# Fitting a nanobody to a ketosteroid isomerase-like protein

The surface in question was a patchwork of helix, strand and loop on a ketosteroid isomerase-like protein from Actinomycetes, with hydrophobic side chains lying among polar and charged ones. The binder was a nanobody of 125 residues.

Target sequence: MDAPTAIRKICDAWIAGDNSRIAELFAEDGIFVDPLHERTLTGPADILTTNQPGVDALTEVTIELHHLLGTGDLALAEGRMSAKIVANGALMDFEFAMVAETRDGLISRLTEYFDTAPLH

Starting nanobody: QVQLQESGGGLVQAGGSLRLSCAASGRYFDSYIFGWFRQAPGKEREFVAAISPAGSRTKYVDSVKGRFTISRDNSKNTVYLEMNSLKPEDTAVYYCGAELYFVSNVDNENYVLYWGQGTQVTVSS

In silico complex, binder last:
């Protein structure tokens, strides 16, 4: 699995609401980085535990990739995500970017950035 | 799936201090952003403060900055709001809320998944 394919599989797993599919894409020492919240998750178990509430809270997830650039072990994407919050029906709609690095067919590093300014 | 209970409210004179607590029960405490919101009589509920899952980042509404401190103790599943230099305009019902960890619009109450019942803070002159 190369880095562009890893990004598409991450998106497909979010659309499916399947956090196990997200977690299993990572190497045991792979990191999931969220610079905005100063949070780094390490390995499939940490991702599975920490990411589950976010996956559980959303339904009707759609992702549109505007750009997916890169080849081999490094890729960048930007896109737009829309989802419905299960608890109250509120809509989430935001732009994002992600950078993926792969090693030996698994994600070694995934960094996500979110744009929240247009939704004030 | 998460239940939140605020405590520590009460009557205090202007210039005084209070510490609010929000005890959480349920799963995934370490995965939530927590926020404090408040609602004065006849007003809309407003954002007060928020804290990241690891506790390393905080956000405050301008009117409380420098007077209020949000913190969390993940070993006790509890969030705190230390309120100093209290003013009559701080009088409100204070609510604790659990928010999605990946939402950067922490001041938007529509992203709050679970609310507490609220605790009354009354600041007399």
């Amino acid at each position: 699995m190369d880095a562009p394919t890893a990004i598409r599989k991450i998106c497909d797993a979010w659309i499916a609401g399947d956090n196990s599919r997200i977690a299993e894409l990572f190497a045991e020492d792979g990191i999931f980085v969220d610079p905005l919240h100063e949070r780094t998750l390490t390995g499939p178990a940490d991702i599975l535990t920490t990411n589950q509430p976010g996956v559980d809270a959303l339904t009707e997830v759609t992702i549109e990739l505007h750009h997916l650039l890169g080849t081999g072990d490094l890729a960048l994407a930007e896109g737009r995500m829309s989802a419905k919050i299960v608890a109250n029906g509120a809509l989430m709609d935001f732009e994002f970017a992600m950078v993926a690095e792969t090693r030996d067919g698994l994600i070694s590093r995934l960094t996500e950035y979110f744009d929240t300014a247009p939704l004030h | 799936q998460v239940q939140l209970q605020e405590s520590g409210g009460g009557l205090v004179q202007a210039g005084g201090s209070l510490r609010l607590s929000c005890a959480a029960s349920g799963r995934y405490f370490d995965s939530y952003i927590f926020g404090w919101f408040r609602q004065a009589p006849g007003k809309e509920r407003e954002f007060v403060a928020a804290i990241s899952p690891a506790g390393s980042r905080t956000k405050y509404v301008d009117s409380v900055k420098g007077r209020f401190t949000i913190s969390r103790d993940n070993s006790k599943n509890t969030v705190y709001l230390e309120m100093n230099s209290l003013k009559p305009e701080d009088t409100a019902v204070y609510y604790c809320g659990a928010e999605l960890y990946f939402v950067s619009n922490v001041d938007n109450e529509n992203y709050v998944l679970y609310w507490g019942q609220g605790t009354q803070v009354t600041v007399s002159s």

Every structure and binding outcome here was computed, and none was measured at the bench. Numbering runs sequentially along each chain, not by an antibody scheme. Each step mutated the best design so far within its binding loops, CDR1, CDR2 and CDR3.

## Step 1: P53L and Y101W

P53 sat in CDR2 and Y101 in CDR3, and neither had assignable contacts, because the starting nanobody could not be placed reliably. Next to the start, the P53L and Y101W variant was predicted to bind better, and both mutations were kept.

L53 now lay against target R39, and W101 against target H37, R39, N51 and G54. Added hydrophobic surface may have helped seat the loops, though neither mutation could be credited alone.

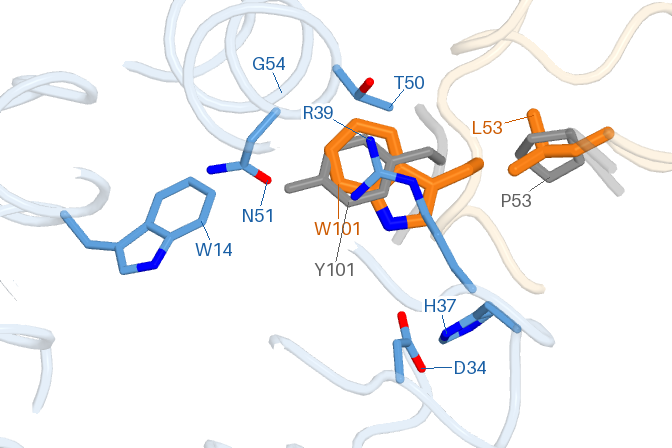
Y101W and P53L, with old side chains in gray, new ones in orange, and target residues including H37, R39, N51 and G54 in blue. Here and below, any dashes link polar atoms that lie close in one sampled model; the text counts only contacts that most of the models share.

## Step 2: W101R

W101R replaced the tryptophan resting on target H37, R39, N51 and G54. In the prediction, this variant far outperformed the best design so far and took its place.

The nanobody shifted. R101 packed against target F32, hydrogen-bonded to N51 and the H37 backbone, and formed a salt bridge with E112. Binder I33 and L53 also settled onto target H37. A long, positive side chain probably suited these polar partners well enough to offset the like charge of nearby target R39.

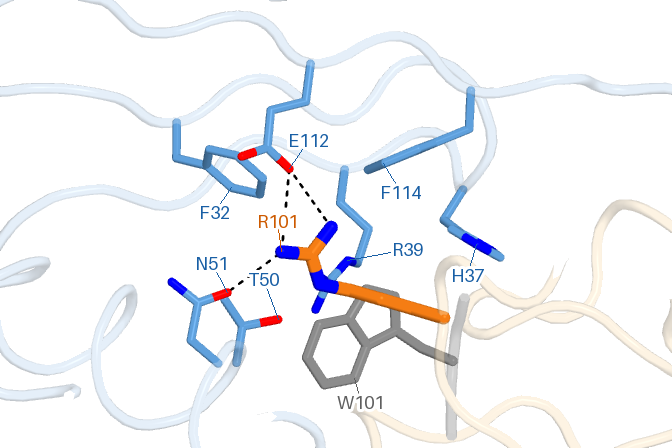
W101R among target F32, H37, R39, N51 and E112.

## Step 3: L113G

In CDR3, L113 leaned on target A57 and I85. The L113G variant's affinity was estimated to be far lower than that of the best design so far, so leucine stayed.

No dependable binding arrangement remained. Glycine removes the side chain and loosens the backbone, and either effect could have unsettled the loop.

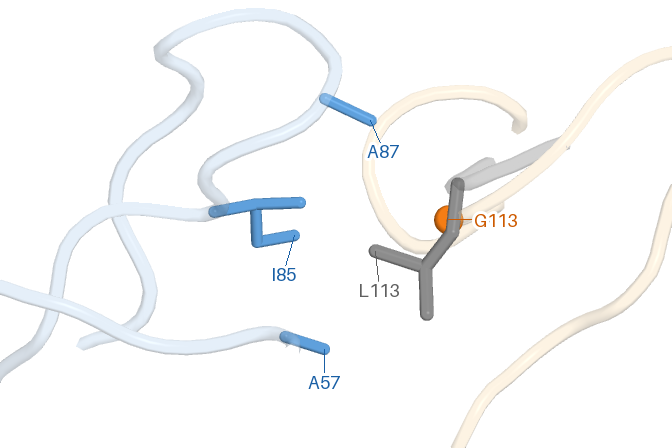
L113G beside target A57, I85 and A87.

## Step 4: S104T

S104T added a methyl group to a CDR3 serine that hydrogen-bonded to the backbone of target D93. The predicted result was essentially no change in binding, and the mutation was set aside.

T104 met target P118 instead, while binder F102 and V103 lost contact with target M92. The gains and losses may simply have cancelled.

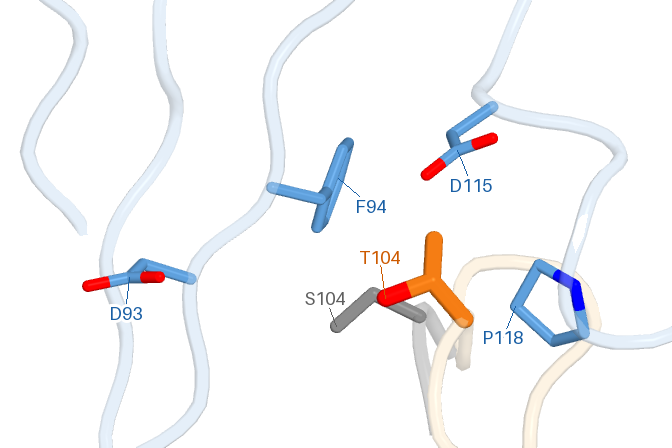
S104T near target D93, F94, D115 and P118.

## Step 5: Y28E and N110R

Y28 in CDR1 covered target T49, Q52 and P53, while N110 in CDR3 made a backbone hydrogen bond with target N88. Together, Y28E and N110R greatly weakened predicted binding and were dropped.

R110 preserved that bond and reached target A90, but E28 retained only target P53. Losing the ring's broad contact with the helix was a plausible cause, although the two mutations were not separated.

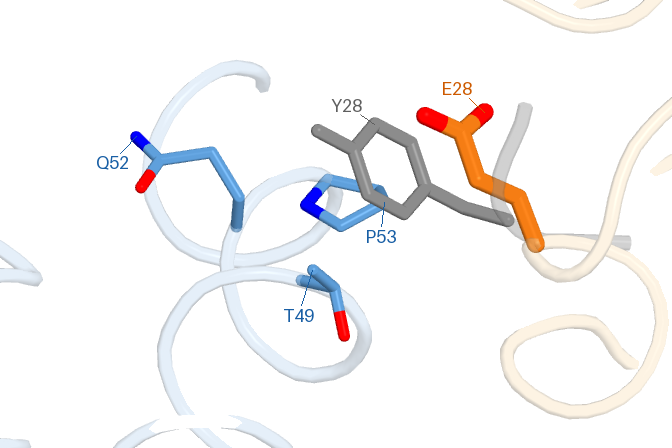
Y28E facing target T49, Q52 and P53.

## Step 6: Y28T and R101Y

Y28T removed the same ring, and R101Y replaced the arginine that engaged target F32, H37, N51 and E112. The model returned severely impaired binding, and neither mutation was kept.

T28 touched only target P53. Y101 hydrogen-bonded to target D34 and R39 but lacked the links to N51 and E112. The new bonds apparently fell short of what was lost, though either position could have been responsible.

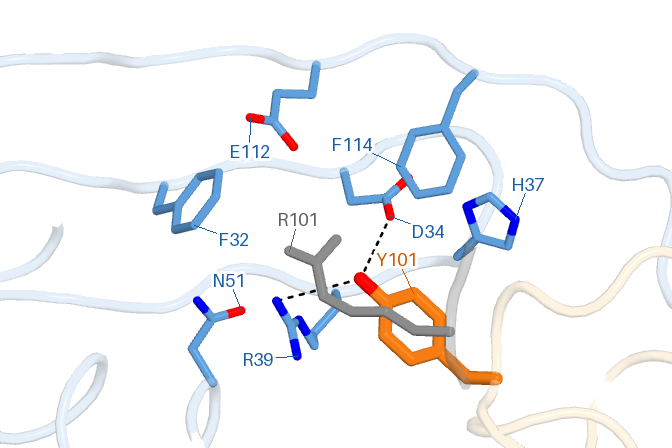
R101Y with target D34, H37, R39, N51 and E112.

## Step 7: L53Y

Binder L53 rested against target H37 and R39, with a backbone hydrogen bond to the histidine. Compared with the best design so far, the L53Y variant was predicted to bind far worse and was discarded.

The tyrosine only grazed those residues, and despite new polar contacts elsewhere, binder R101 lost its bond to target N51. The larger, rigid ring probably fitted poorly where leucine had nestled.

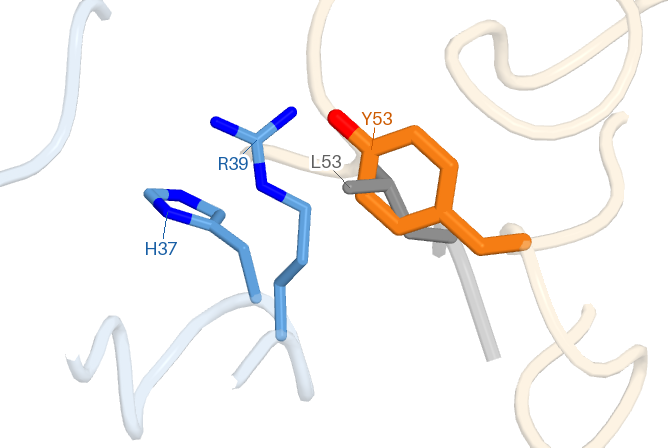
L53Y next to target H37 and R39.

## Step 8: Y111E and L113W

In CDR3, Y111 lay on target I85 and M92 and hydrogen-bonded to the L91 backbone, while L113 touched target A57 and I85. With Y111E and L113W, computed binding fell far short of the best design so far, and the pair was rejected.

The complex was too uncertain to read contacts from. A charge against a hydrophobic patch, an oversized ring, or both might have been the trouble.

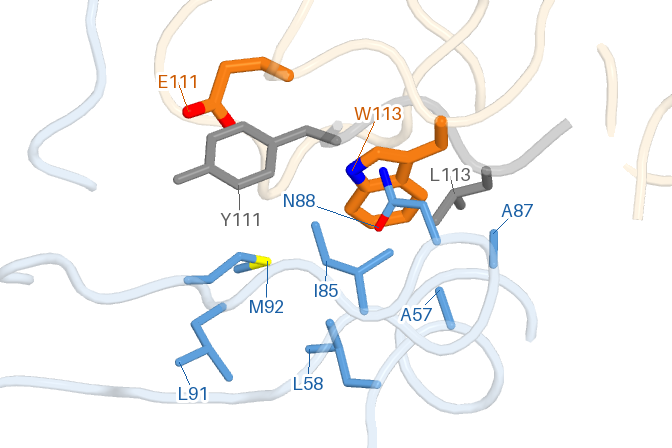
L113W and Y111E near target A57, I85, L91 and M92.

## Step 9: I33L

I33 in CDR1 sat against target H37. The estimated affinity of the I33L variant was close to that of the best design so far, which kept its isoleucine.

L33 touched target L119 instead, and binder R101 picked up packing against target H37. The position seemed to tolerate either branching pattern.

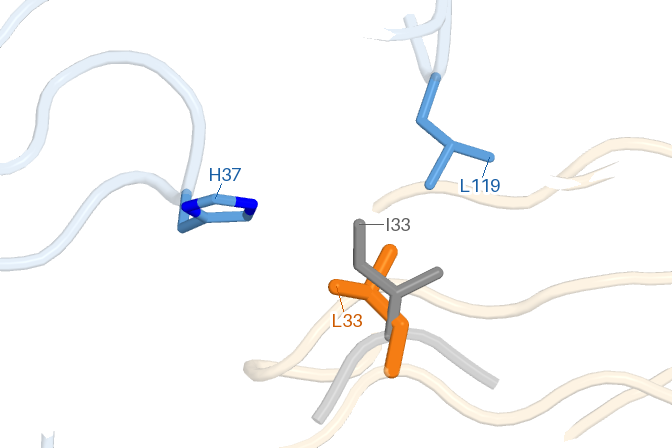
I33L with target H37 and L119.

## Step 10: S31Y and Y111I

S31Y enlarged a CDR1 serine touching target T50, and Y111I replaced the tyrosine that engaged target I85, L91 and M92. The outcome was a steep decline in predicted binding, so neither was carried forward.

The nanobody could no longer be placed with confidence, leaving no contacts to explain why. Crowding at binder position 31 and loss of the ring at 111 were both possibilities.

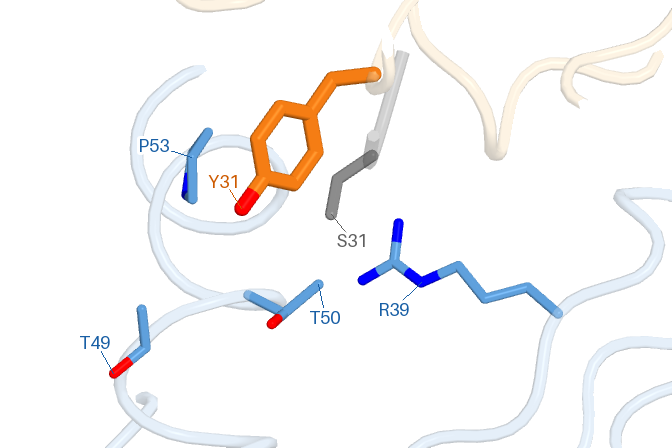
S31Y near target R39, T49, T50 and P53.

## Step 11: S52L

S52 in CDR2 scarcely reached target H37 and L119. S52L strengthened predicted binding and became part of the best design so far.

Leucine packed against target L36, H37 and L119, and binder K59 gained a hydrogen bond to the backbone of target P118. The larger side chain likely filled a mostly nonpolar gap between the target's loops.

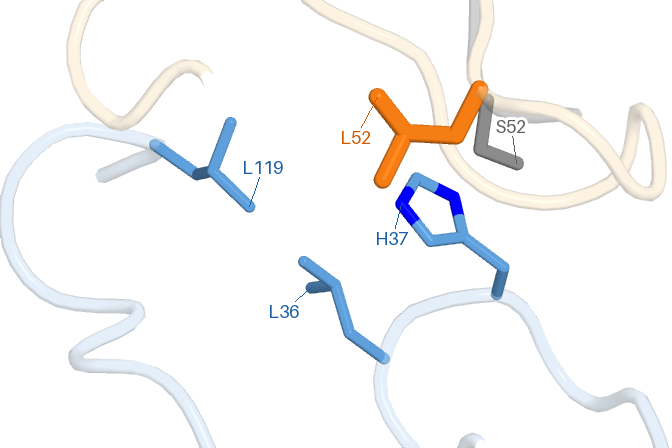
S52L among target L36, H37 and L119.

## Step 12: K59G

K59 in CDR2 made that bond to target P118 and lay along target L119. For K59G, the model indicated practically unaltered binding, and lysine was retained.

Glycine made only glancing contact with target L119, which binder V106 no longer packed against. These interactions apparently contributed little overall, a reminder that a visible hydrogen bond can be dispensable.

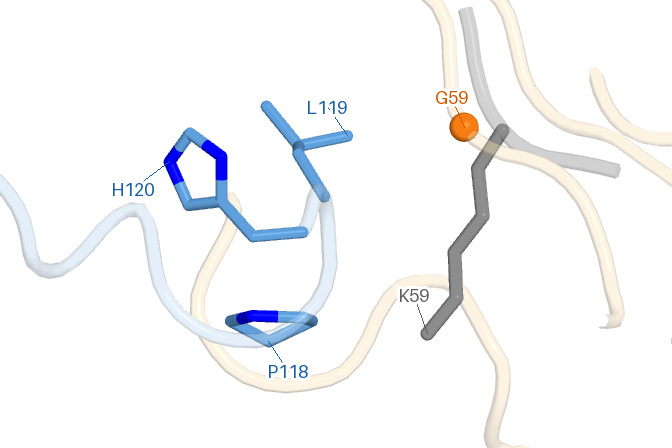
K59G beside target P118, L119 and H120.

## Step 13: R101L

Binder R101 still contacted target F32, H37, N51 and E112. Against the best design so far, the R101L variant was expected to bind far worse, so arginine stayed.

Leucine kept the backbone bond to target H37 and packed against H37 and R39, but could not bond to N51 or E112. As with tryptophan and tyrosine, contact with the nearer residues seemed no substitute for arginine's reach and charge.

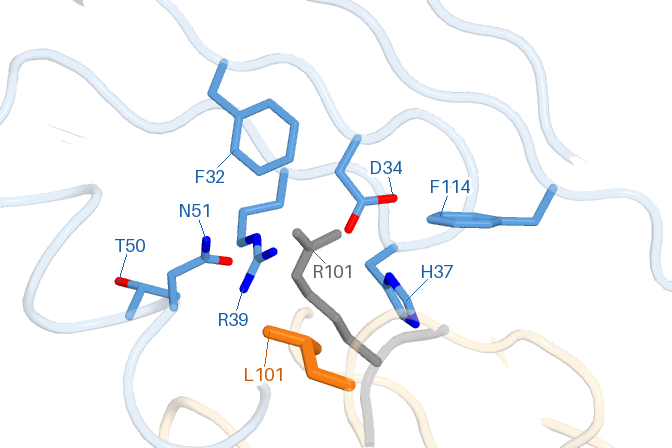
R101L amid target F32, H37, R39 and N51.

## Step 14: N105M

N105 in CDR3 just brushed target P118. N105M roughly matched the best design so far in predicted binding and was not adopted.

Methionine engaged the proline no more than asparagine had, and binder S31 lost a hydrogen bond to target T50. Extra hydrophobicity presumably offered little with so little contact.

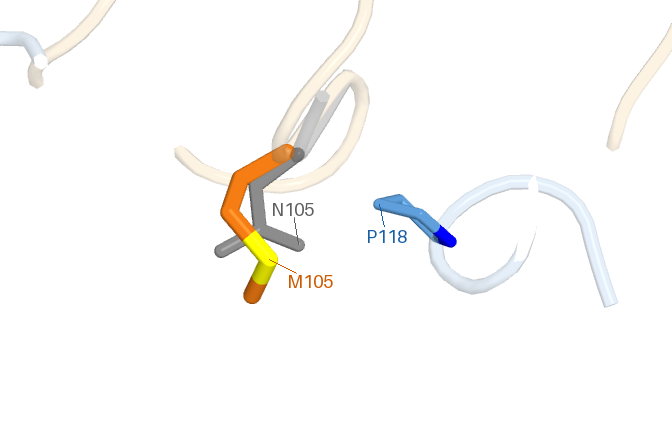
N105M near target P118.

## Step 15: S104T and L113V

By now binder S104 only skimmed target D93, P118 and L119, and binder L113 rested on target A57. With S104T and L113V, affinity was estimated to be higher than that of the best design so far, and both were kept.

T104 packed against target L36 and P118 and hydrogen-bonded to the D115 backbone, while V113 maintained contact with target A57. S104T had been neutral in step 4, so the gain could have come from valine, from threonine in the presence of binder L52, or from their combination.

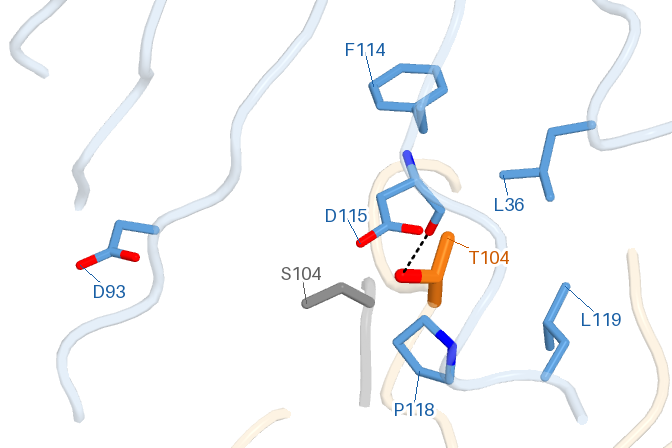
S104T with target L36, D115, P118 and L119.

## What this target wants from a binder

The best design overall carried S52L, P53L, Y101R, S104T and L113V. It had a confidently modelled interface and was predicted to bind far better than the start.

Final nanobody: QVQLQESGGGLVQAGGSLRLSCAASGRYFDSYIFGWFRQAPGKEREFVAAILLAGSRTKYVDSVKGRFTISRDNSKNTVYLEMNSLKPEDTAVYYCGAELRFVTNVDNENYVVYWGQGTQVTVSS

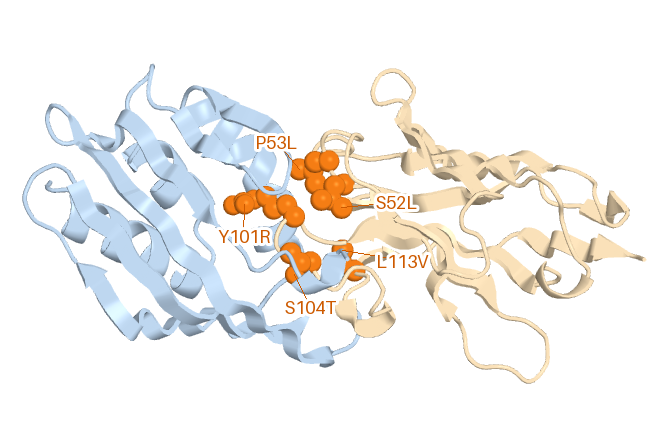
The whole final complex, with the target in pale blue, the binder in pale orange, and side chains that differ from the start as orange spheres.

Most clearly, the predictions favored arginine at binder position 101, reaching target N51 and E112. They also favored leucines at binder positions 52 and 53, against the target loop bearing H37. In CDR3, they preferred threonine at 104 together with valine at 113, where leucine also served.

Tyrosines at binder positions 28 and 111 looked worth preserving, although each was only changed alongside another residue. Binder F102 lay against target W14, F94 and F114 but was never tested, while binder positions 33, 59 and 105 tolerated the mutations tried.

The predictions argued against an uncharged residue at 101, tyrosine at 53 and glycine at 113. With less certainty, they also disfavored giving up the rings at 28 and 111, or adding bulky ones at 31 and 113.